# Substitutions in an antibody Fv against a nucleotidyltransferase domain

The target is a nucleotidyltransferase domain-containing protein from Alphaproteobacteria.

Target sequence: MRRHDAIAALKGQSDAMRALGATGLYLFGSTVRDGASGSSDLDVFVDYDVHSSFSLIELVEIKQLLELRLGVQVDLTTRDSLDPLLRDRIEAWAERIF

Starting Fv, with the heavy chain (HC) and light chain (LC) each numbered sequentially: VH: EVQLVESGGGLVQPGGSLRLSCAASGYSVSGSRINWVRQAPGKGLEWVGRITPLIGLTQYSGKFKGRFTISADTSKNTAYLQMNSLRAEDTAVYYCARKLSGRSNRIDVWGQGTLVTVSS VL: DIQMTQSPSSLSASVGDRVTITCRSSQSLSRFNDIYILEWYQQKPGKAPKLLIYKASFLQSGVPSRFSGSGSGTDFTLTISSLQPEDFATYYCFQNYDLPSTFGQGTKVEIK

Here is the predicted structure of the unmutated complex.
């Protein structure tokens, strides 16, 4: 999936993502750099209110939503679960969707 | 005065099918998740599954996968539980219950329940 | 699946007693911080469950202050500080942290 198409598709899901507890959504990885070699993976991370009831259930729901609506596999994580060795680089390159 | 009202329970033979309804009033089902929970006579509570009506996503306990289907009709403010291939062990009171969206993600409102009896 | 184990399965108590019910999960109910996605419900015979406590320790609106919840990690407790006649019921813990959502087996509180 091209970077522009991914951004547009993800922005189209902003209200649904917020309803599931996301307070921010970021696209990263090879799709951000337009270097995606496969059709199966979209790398995103979400922010959430750490004082809310946001749990693994909400992550599964968000992943399912994005996979259903975008027709591609989605690698979903949270900012706090990003690989510590790569976190600063990922955050610097990430495209903010909302 | 948020209310959930289940209906559609009754007596059914093994192998039969039944559709339960969960009619909501006092709020829009699009603002919440609807859980189905059952309780066999004299037994504890058992989670069946959930729908998020705004986006149409469903989740199921693996025990019921393939036999039970959860859906919603937001224009009727109603969620449904379609039960197929019913067995005697599916005899239970079936509840629908609202889980709020947002910060207060908790099950706060329950229906009165509807009895499903599966016997030959 | 996260298994939820309550103890005791039943107890007998008198009006005015302090009652403690425990619930143990087979894994942590939090991503991090002290936000545990654990709920406590009261159910009387022939009635739907009623929410008492959410996020392990938060009292639901309209629930008497004699009910309190505590715990962390995998160990959680519901306490009734002074049992009242209307508190004789079955109590369930419930995790809504990971799929499938699961209930404890219940604890029946009976009059002594």
């Amino acid at each position: 999936m091209r970077r522009h198409d991914a951004i547009a598709a993800l922005k189209g899901q902003s209200d649904a993502m917020r309803a599931l507890g996301a307070t921010g959504l970021y696209l990263f990885g090879s799709t951000v750099r337009d270097g995606a070699s496969g059709s199966s993976d979209l790398d995103v991370f979400v922010d959430y209110d750490v004082h809310s009831s946001f749990s693994l259930i909400e992550l599964v729901e968000i992943k399912q939503l994005l996979e259903l609506r975008l027709g591609v596999q989605v690698d979903l994580t949270t900012r706090d679960s990003l690989d510590p060795l790569l976190r600063d680089r990922i955050e610097a390159w990430a495209e903010r969707i909302f | 005065e948020v209310q959930l009202v289940e209906s559609g329970g009754g007596l059914v033979q093994p192998g039969g099918s039944l559709r339960l309804s969960c009619a909501a009033s006092g709020y829009s089902v699009s603002g919440s998740r609807i859980n189905w929970v059952r309780q066999a006579p004299g037994k504890g509570l058992e989670w069946v599954g959930r729908i998020t009506p705004l986006i149409g996503l469903t989740q199921y306990s693996g025990k019921f996968k393939g036999r039970f289907t959860i859906s919603a009709d937001t224009s009727k403010n109603t969620a449904y539980l379609q039960m197929n291939s019913l067995r005697a062990e599916d005899t239970a009171v079936y509840y629908c219950a609202r889980k709020l969206s947002g910060r207060s993600n908790r099950i706060d409102v329950w229906g009165q329940g509807t009895l499903v009896t599966v016997s030959s | 699946d996260i298994q939820m184990t309550q103890s005791p399965s039943s107890l007998s108590a008198s009006v005015g007693d302090r009652v403690t019910i425990t619930c143990r999960s087979s894994q942590s109910l939090s991503r991090f911080n002290d936000i545990y996605i654990l709920e406590w419900y009261q159910q009387k015979p022939g009635k739907a469950p009623k929410l008492l406590i959410y996020k392990a320790s938060f009292l639901q609106s309209g629930v008497p202050s004699r009910f309190s919840g505590s715990g962390s990690g995998t160990d959680f407790t519901l306490t009734i500080s002074s049992l009242q006649p209307e508190d004789f019921a079955t109590y369930y813990c419930f995790q809504n942290y990971d799929l499938p959502s699961t209930f404890g087996q219940g604890t029946k509180v009976e009059i002594k």

All structures and binding changes here come from a computer model's assessment of each variant's interface, not from measurement.

## Trial 1: HC S104N and LC R31L

With HC S104N and LC R31L, predicted binding is much stronger. The LC arginine makes a salt bridge with target D80 and hydrogen bonds to Y48, T78 and S81. Leucine gives these up and nestles against target Y48, F54, S55 and L56, while LC N33 gains contact with target V50. HC N104 only grazes target S53. A nonpolar side chain probably suits this largely hydrophobic patch, although neither substitution is tested alone. Both enter the parent sequence, the running best on which each trial builds.

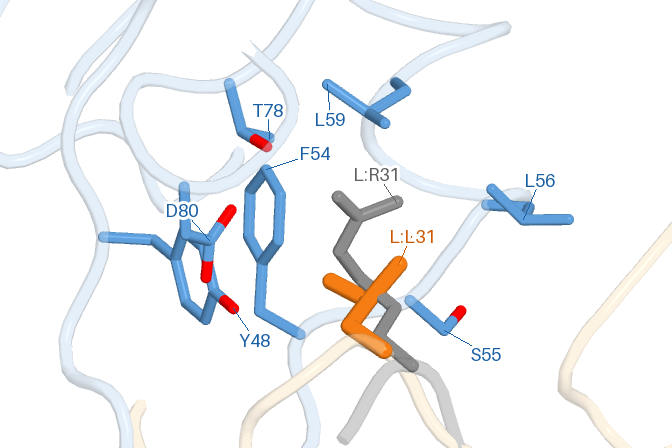
LC R31L near target Y48, F54, L56 and D80, with the old side chain in gray, the new one in orange and target residues in blue. These views use one predicted model apiece and draw its polar contacts as dashes; the discussion ignores those that don't recur across predictions.

## Trial 2: LC I37H and LC Y97L

Together, LC I37H and LC Y97L are predicted to be harmful. Histidine keeps the isoleucine's contact with target S53, reaches S55 and hydrogen bonds to the F54 backbone. Leucine preserves the tyrosine's packing and its backbone hydrogen bonds to target S55, L56 and I57. These contacts do not explain the loss, and the parent sequence stays as it is.

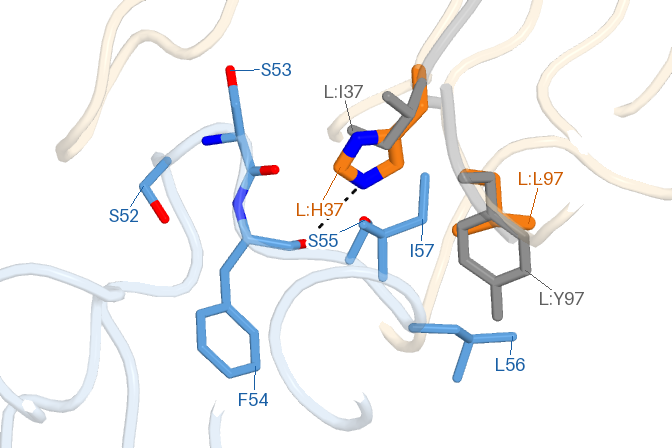
LC Y97L and LC I37H beside the target stretch from S52 to I57.

## Trial 3: LC I35V and LC I37H

Combining LC I35V with LC I37H gives a predicted loss. Valine touches target H51 as isoleucine does, and histidine again adds contacts with target F54 and S55. Its presence in both rejected pairs casts suspicion on the histidine without isolating it. An extra hydrogen bond need not repay the cost of taking a polar group out of water.

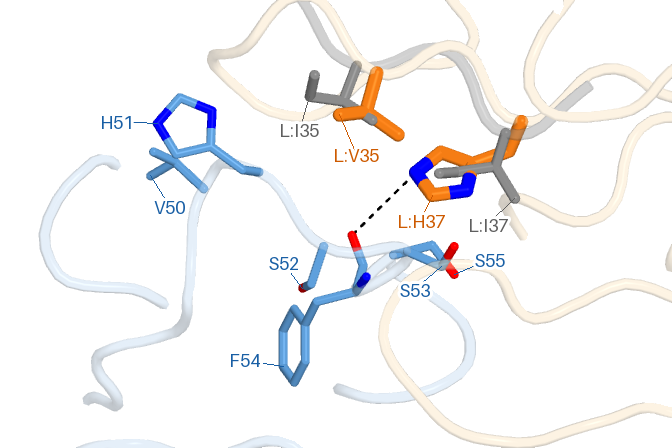
LC I37H and LC I35V with target H51, S53, F54 and S55.

## Trial 4: LC F32Q, LC I35V and LC Y97L

The variant carrying LC F32Q, LC I35V and LC Y97L is inferior by the score. Glutamine replaces packing against target D80 and S81 with hydrogen bonds to Y48 and D80, and valine still meets H51. LC L97 holds the backbone bonds but no longer rests against target L56, and LC N33 loses target V50. Reduced nonpolar contact may outweigh the new bonds. None of the three is kept.

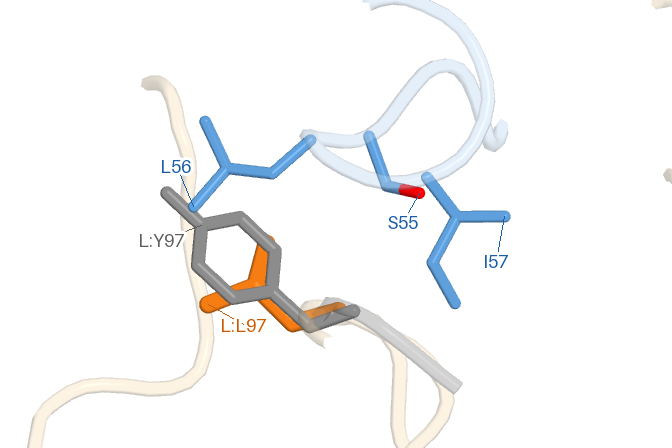
LC Y97L next to target S55, L56 and I57.

## Trial 5: HC L57G and LC L31F

HC L57G plus LC L31F is predicted to diminish binding. Phenylalanine covers the same patch as LC L31 and extends to target L59 and T78. Glycine, however, removes a side chain that lies across E61, Q64 and L65 on a target helix, and HC R103 loses its backbone bonds to target S53. The missing leucine is a plausible cause, despite some new contacts by neighboring residues. The pair is dropped.

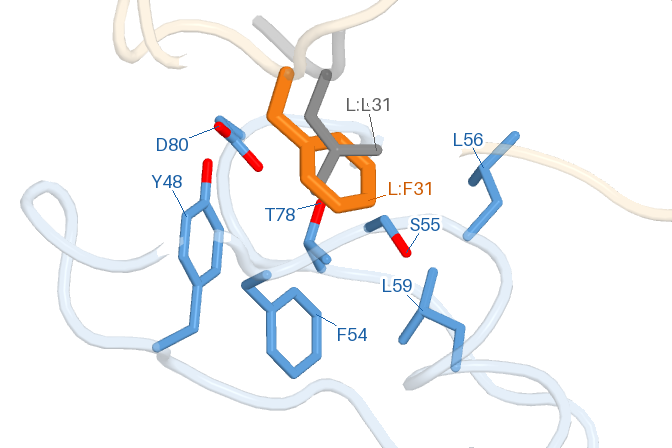
LC L31F among target Y48, F54, L56, L59 and T78.

## Trial 6: HC N105S and LC F32Q

Pairing HC N105S with LC F32Q brings a predicted gain. Serine retains the backbone hydrogen bond to target S53 but lacks the asparagine's bond to E58. Glutamine sits against target D80 and lets go of S81. A polar side chain may be a better neighbor for aspartate than a phenyl ring, but the contacts offer no clear explanation. Both substitutions join the parent sequence.

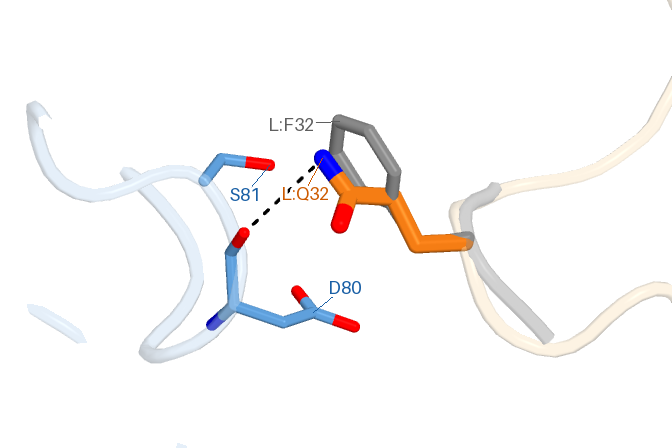
LC F32Q beside target D80 and S81.

## Trial 7: HC K99N, HC R103H and LC I37Q

Predicted binding is about the same after HC K99N, HC R103H and LC I37Q. The salt bridges from HC K99 to target E58 and from HC R103 to target D49 disappear. In their place, histidine hydrogen bonds to D49, while LC Q37 and the HC G102 backbone bond to target S53. Either the exchanges balance or those bridges contribute little. The parent sequence is retained.

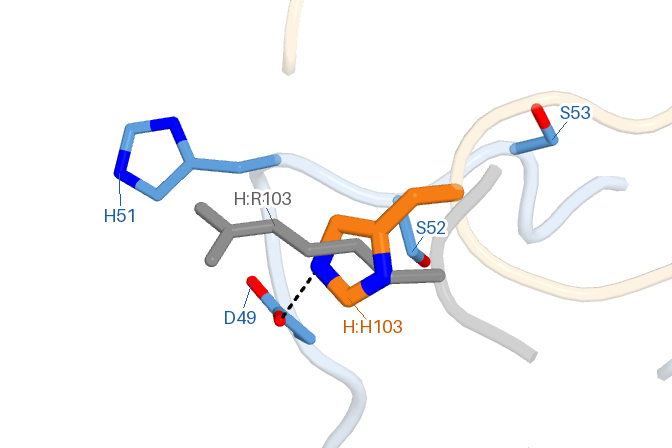
HC R103H with target D49, H51, S52 and S53.

## Trial 8: HC R103I and LC L99I

HC R103I and LC L99I are predicted to be harmless, though they offer no gain and are not adopted. HC I103 cannot pair with target D49, yet it keeps the packing against H51 and S52 and the backbone bonds to S53. This suggests that the position depends little on its charge. LC I99 stays against target V60 and loses I57.

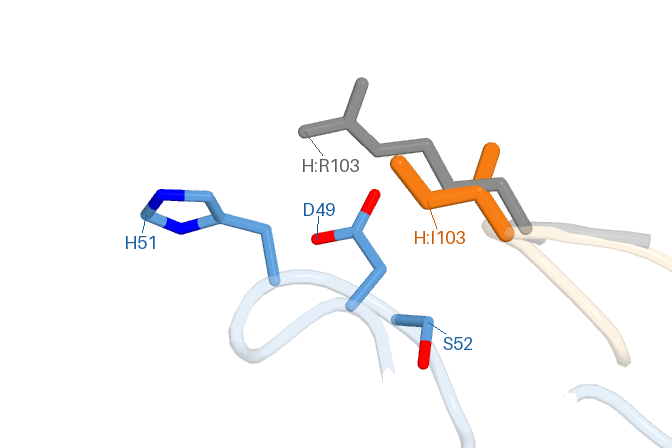
HC R103I near target D49, H51 and S52.

## Trial 9: HC R33E, HC I55Y and LC Y97F

The combination of HC R33E, HC I55Y and LC Y97F is predicted to boost binding. Where HC I55 reaches only target L20, tyrosine spans A16, L20 and L65, a nonpolar helical surface suited to a broad ring. LC F97 reproduces the old tyrosine's contacts, so that hydroxyl looks dispensable.

HC E33 turns a salt bridge with target E61 into a close approach of two negative charges, which is normally unfavorable. The wider packing at HC 55 is thus the likeliest source of the gain, and the glutamate may simply be carried along. All three pass into the parent sequence.

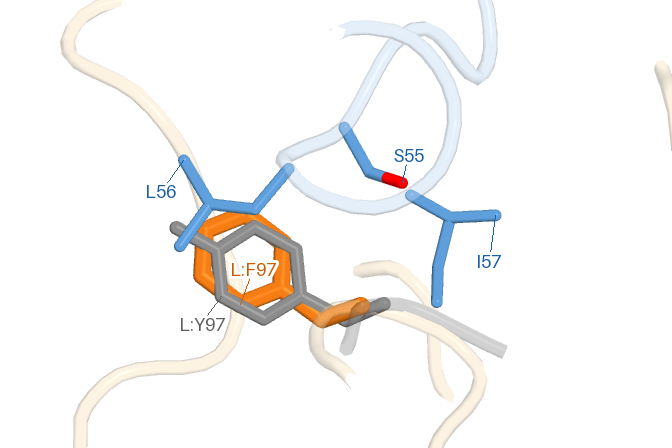
LC Y97F alongside target S55, L56 and I57.

## Trial 10: HC L57I and LC N96R

HC L57I with LC N96R is level with the parent sequence by the score. Isoleucine covers target E61, Q64 and L65 as leucine does. LC 96 bonds to target S55 through its backbone, which arginine can do equally well. Nearby, HC R50 trades contact with target I57 for a salt bridge to E61, with no evident net benefit. Neither substitution is carried forward.

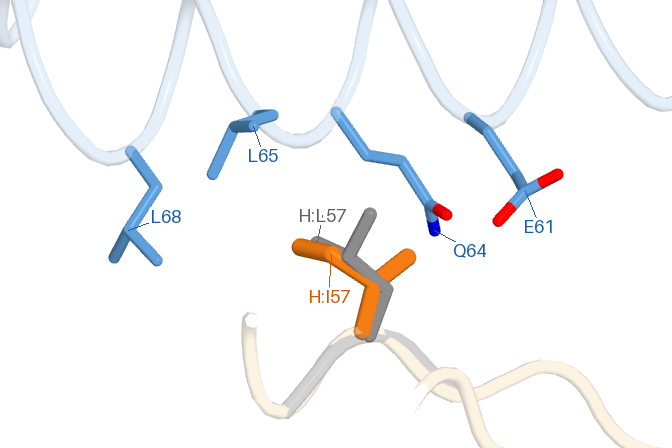
HC L57I facing target E61, Q64, L65 and L68.

## Trial 11: HC T52N and LC N96R

Introducing HC T52N and LC N96R leaves predicted binding essentially unchanged. Asparagine loses the threonine's hydrogen bond to target E61 and only brushes the surface, while LC R96 keeps its backbone bond. New polar links from HC R50, HC Q59 and LC Q32 to target E61, Q64 and D80, respectively, may compensate. The parent sequence stands.

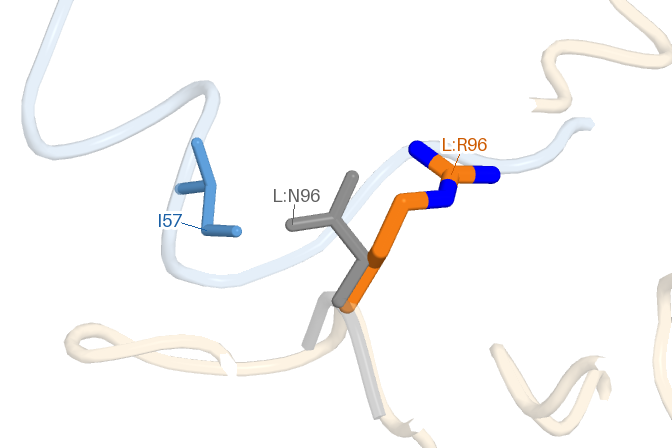
LC N96R near target I57.

## Trial 12: LC F97L and LC L99F

A large predicted loss follows LC F97L and LC L99F. LC L97 maintains the backbone bonds but loses packing against target L56. At LC 99, both side chains merely skim target I57. The bulkier phenylalanine might be hard for this loop to accommodate, but the contacts do not account for so large a drop. Both substitutions are discarded.

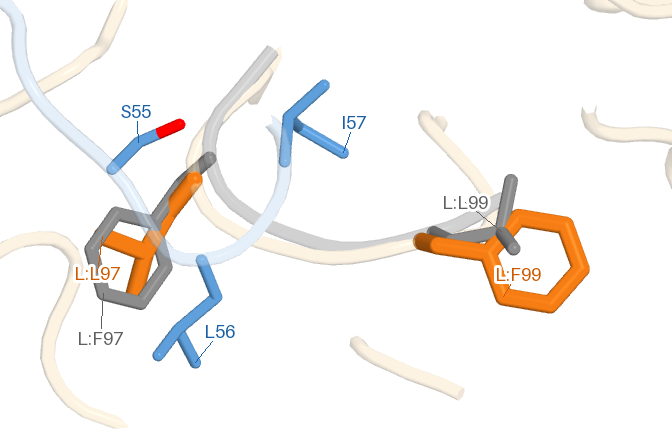
LC F97L and LC L99F with target S55, L56 and I57.

## Trial 13: HC T52N, HC Y55I and LC L99F

With HC T52N, HC Y55I and LC L99F, predicted binding is weaker. Returning HC 55 to isoleucine gives up target A16 and L65, leaving only L20, and HC N52 again lacks the bond to target E61. LC F99 remains marginal to the interface. Since HC T52N is tolerated in trial 11, suspicion falls on the lost tyrosine, the added phenylalanine, or both. The variant is set aside.

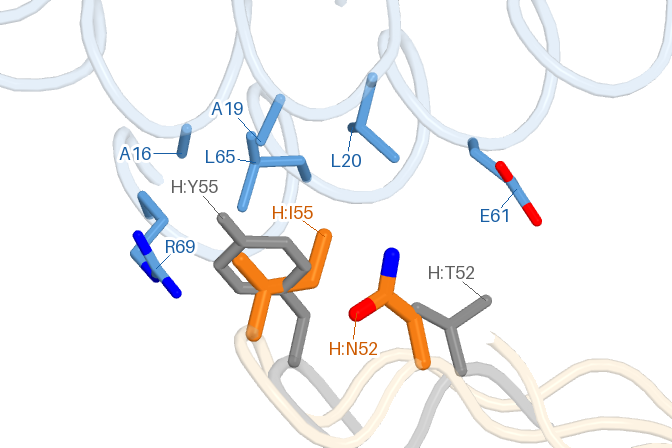
HC Y55I and HC T52N near target A16, L20, E61 and L65.

## Trial 14: HC R103K and LC N96R

HC R103K and LC N96R are predicted to be neutral as a pair. Lysine loses the salt bridge to target D49 but lies against H51 and S52 and preserves the backbone bonds to S53. LC R96 still bonds to target S55. Again, positions that attach through the main chain seem to accept different side chains. The parent sequence does not change.

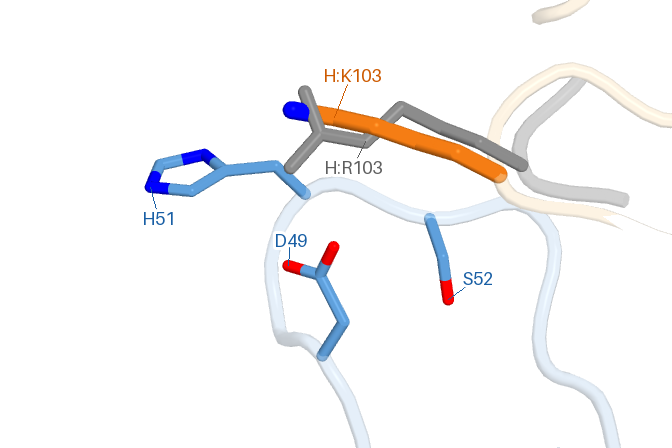
HC R103K beside target D49, H51 and S52.

## Trial 15: HC T52P, HC Y55K and HC T58V

Making HC T52P, HC Y55K and HC T58V together is predicted to diminish binding. Proline loses the hydrogen bond to target E61, lysine finds no stable contact on the nonpolar patch, and the HC 58 backbone bond to target Q64 vanishes. Even the unchanged HC L57 loses target E61 and L65, suggesting that CDR-H2 as a whole sits less snugly. None of these is kept.

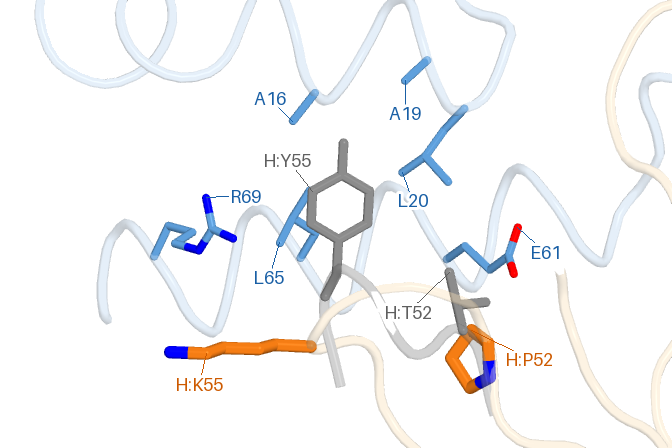
HC Y55K and HC T52P with target A16, L20, E61 and L65.

## Trial 16: HC E33K, HC Q59A and LC F97E

HC E33K, HC Q59A and LC F97E yield a variant that is inferior by the score. Lysine replaces the like-charge pairing with salt bridges to target E58 and E61, and alanine removes only glancing contacts. LC E97 keeps its backbone bonds but stops packing against target L56. Placing a charge beside target L56 and I57 may cost more than the bridges return. The parent sequence is kept.

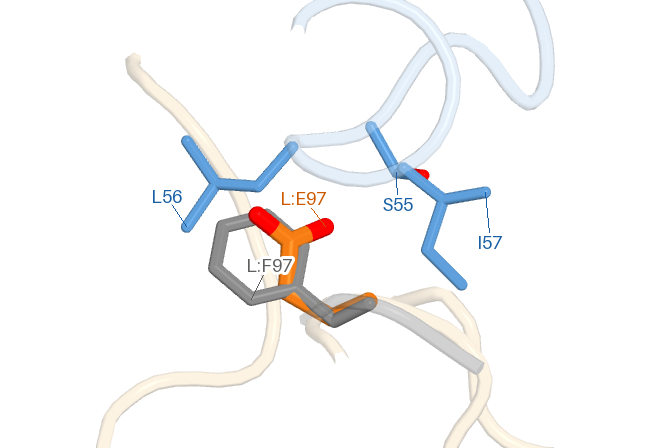
LC F97E next to target S55, L56 and I57.

## Trial 17: HC R103K and LC F97L

HC R103K with LC F97L makes little difference to predicted binding, and neither is adopted. The salt bridge to target D49 and the packing by LC 97 against target L56 are lost, but both positions hold their backbone bonds. New links from HC R50 to target E61 and HC Q59 to target Q64 may offset the losses. Leucine can therefore be tolerated at LC 97, which points to LC L99F, alone or in combination, as the problem in trial 12.

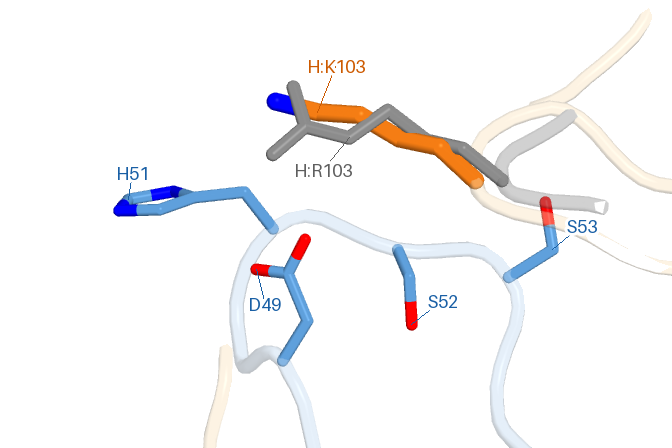
HC R103K with target D49, H51, S52 and S53.

## The final design and what the target wants

The best design is the one from trial 9, with far stronger predicted binding than the start. It carries HC R33E, I55Y, S104N and N105S, and LC R31L, F32Q and Y97F.

Final sequence: VH: EVQLVESGGGLVQPGGSLRLSCAASGYSVSGSEINWVRQAPGKGLEWVGRITPLYGLTQYSGKFKGRFTISADTSKNTAYLQMNSLRAEDTAVYYCARKLSGRNSRIDVWGQGTLVTVSS VL: DIQMTQSPSSLSASVGDRVTITCRSSQSLSLQNDIYILEWYQQKPGKAPKLLIYKASFLQSGVPSRFSGSGSGTDFTLTISSLQPEDFATYYCFQNFDLPSTFGQGTKVEIK

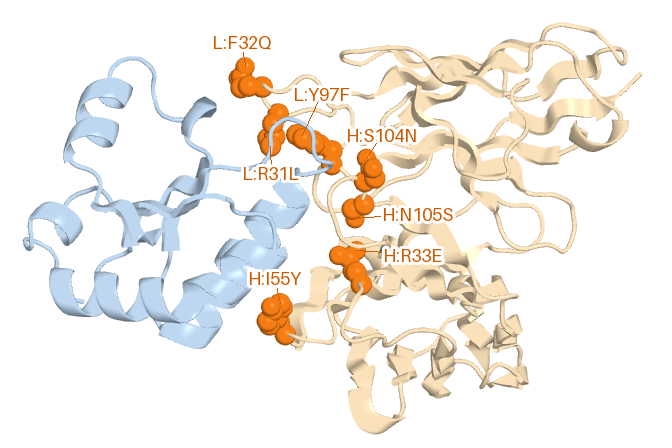
The whole final complex, with the target in pale blue, the binder in pale orange and side chains that differ from the start as orange spheres.

The predictions favor covering two largely nonpolar areas, although grouped substitutions make each preference an inference. Target Y48, F54 and L56 suit leucine at LC 31, with glutamine at LC 32 beside target D80. Target A16, L20 and L65 suit tyrosine at HC 55, supported by leucine or isoleucine at HC 57 along the helix.

Between these areas, target S53 and S55 to I57 take hydrogen bonds from the backbones of HC 103, HC 105, LC 96 and LC 97. HC 103 accepts varied side chains, serine serves at HC 105, and LC 96 takes asparagine or arginine. An aromatic ring at LC 97 packs most consistently against target L56.

The predictions disfavor variants with glycine at HC 57, proline at HC 52 together with lysine at HC 55, histidine at LC 37, valine at LC 35, glutamate at LC 97 or phenylalanine at LC 99. Salt bridges to target D49, E58 and E61 appear replaceable, so the modelled advantage lies in preserving nonpolar packing and backbone pairing before adding complementary charges.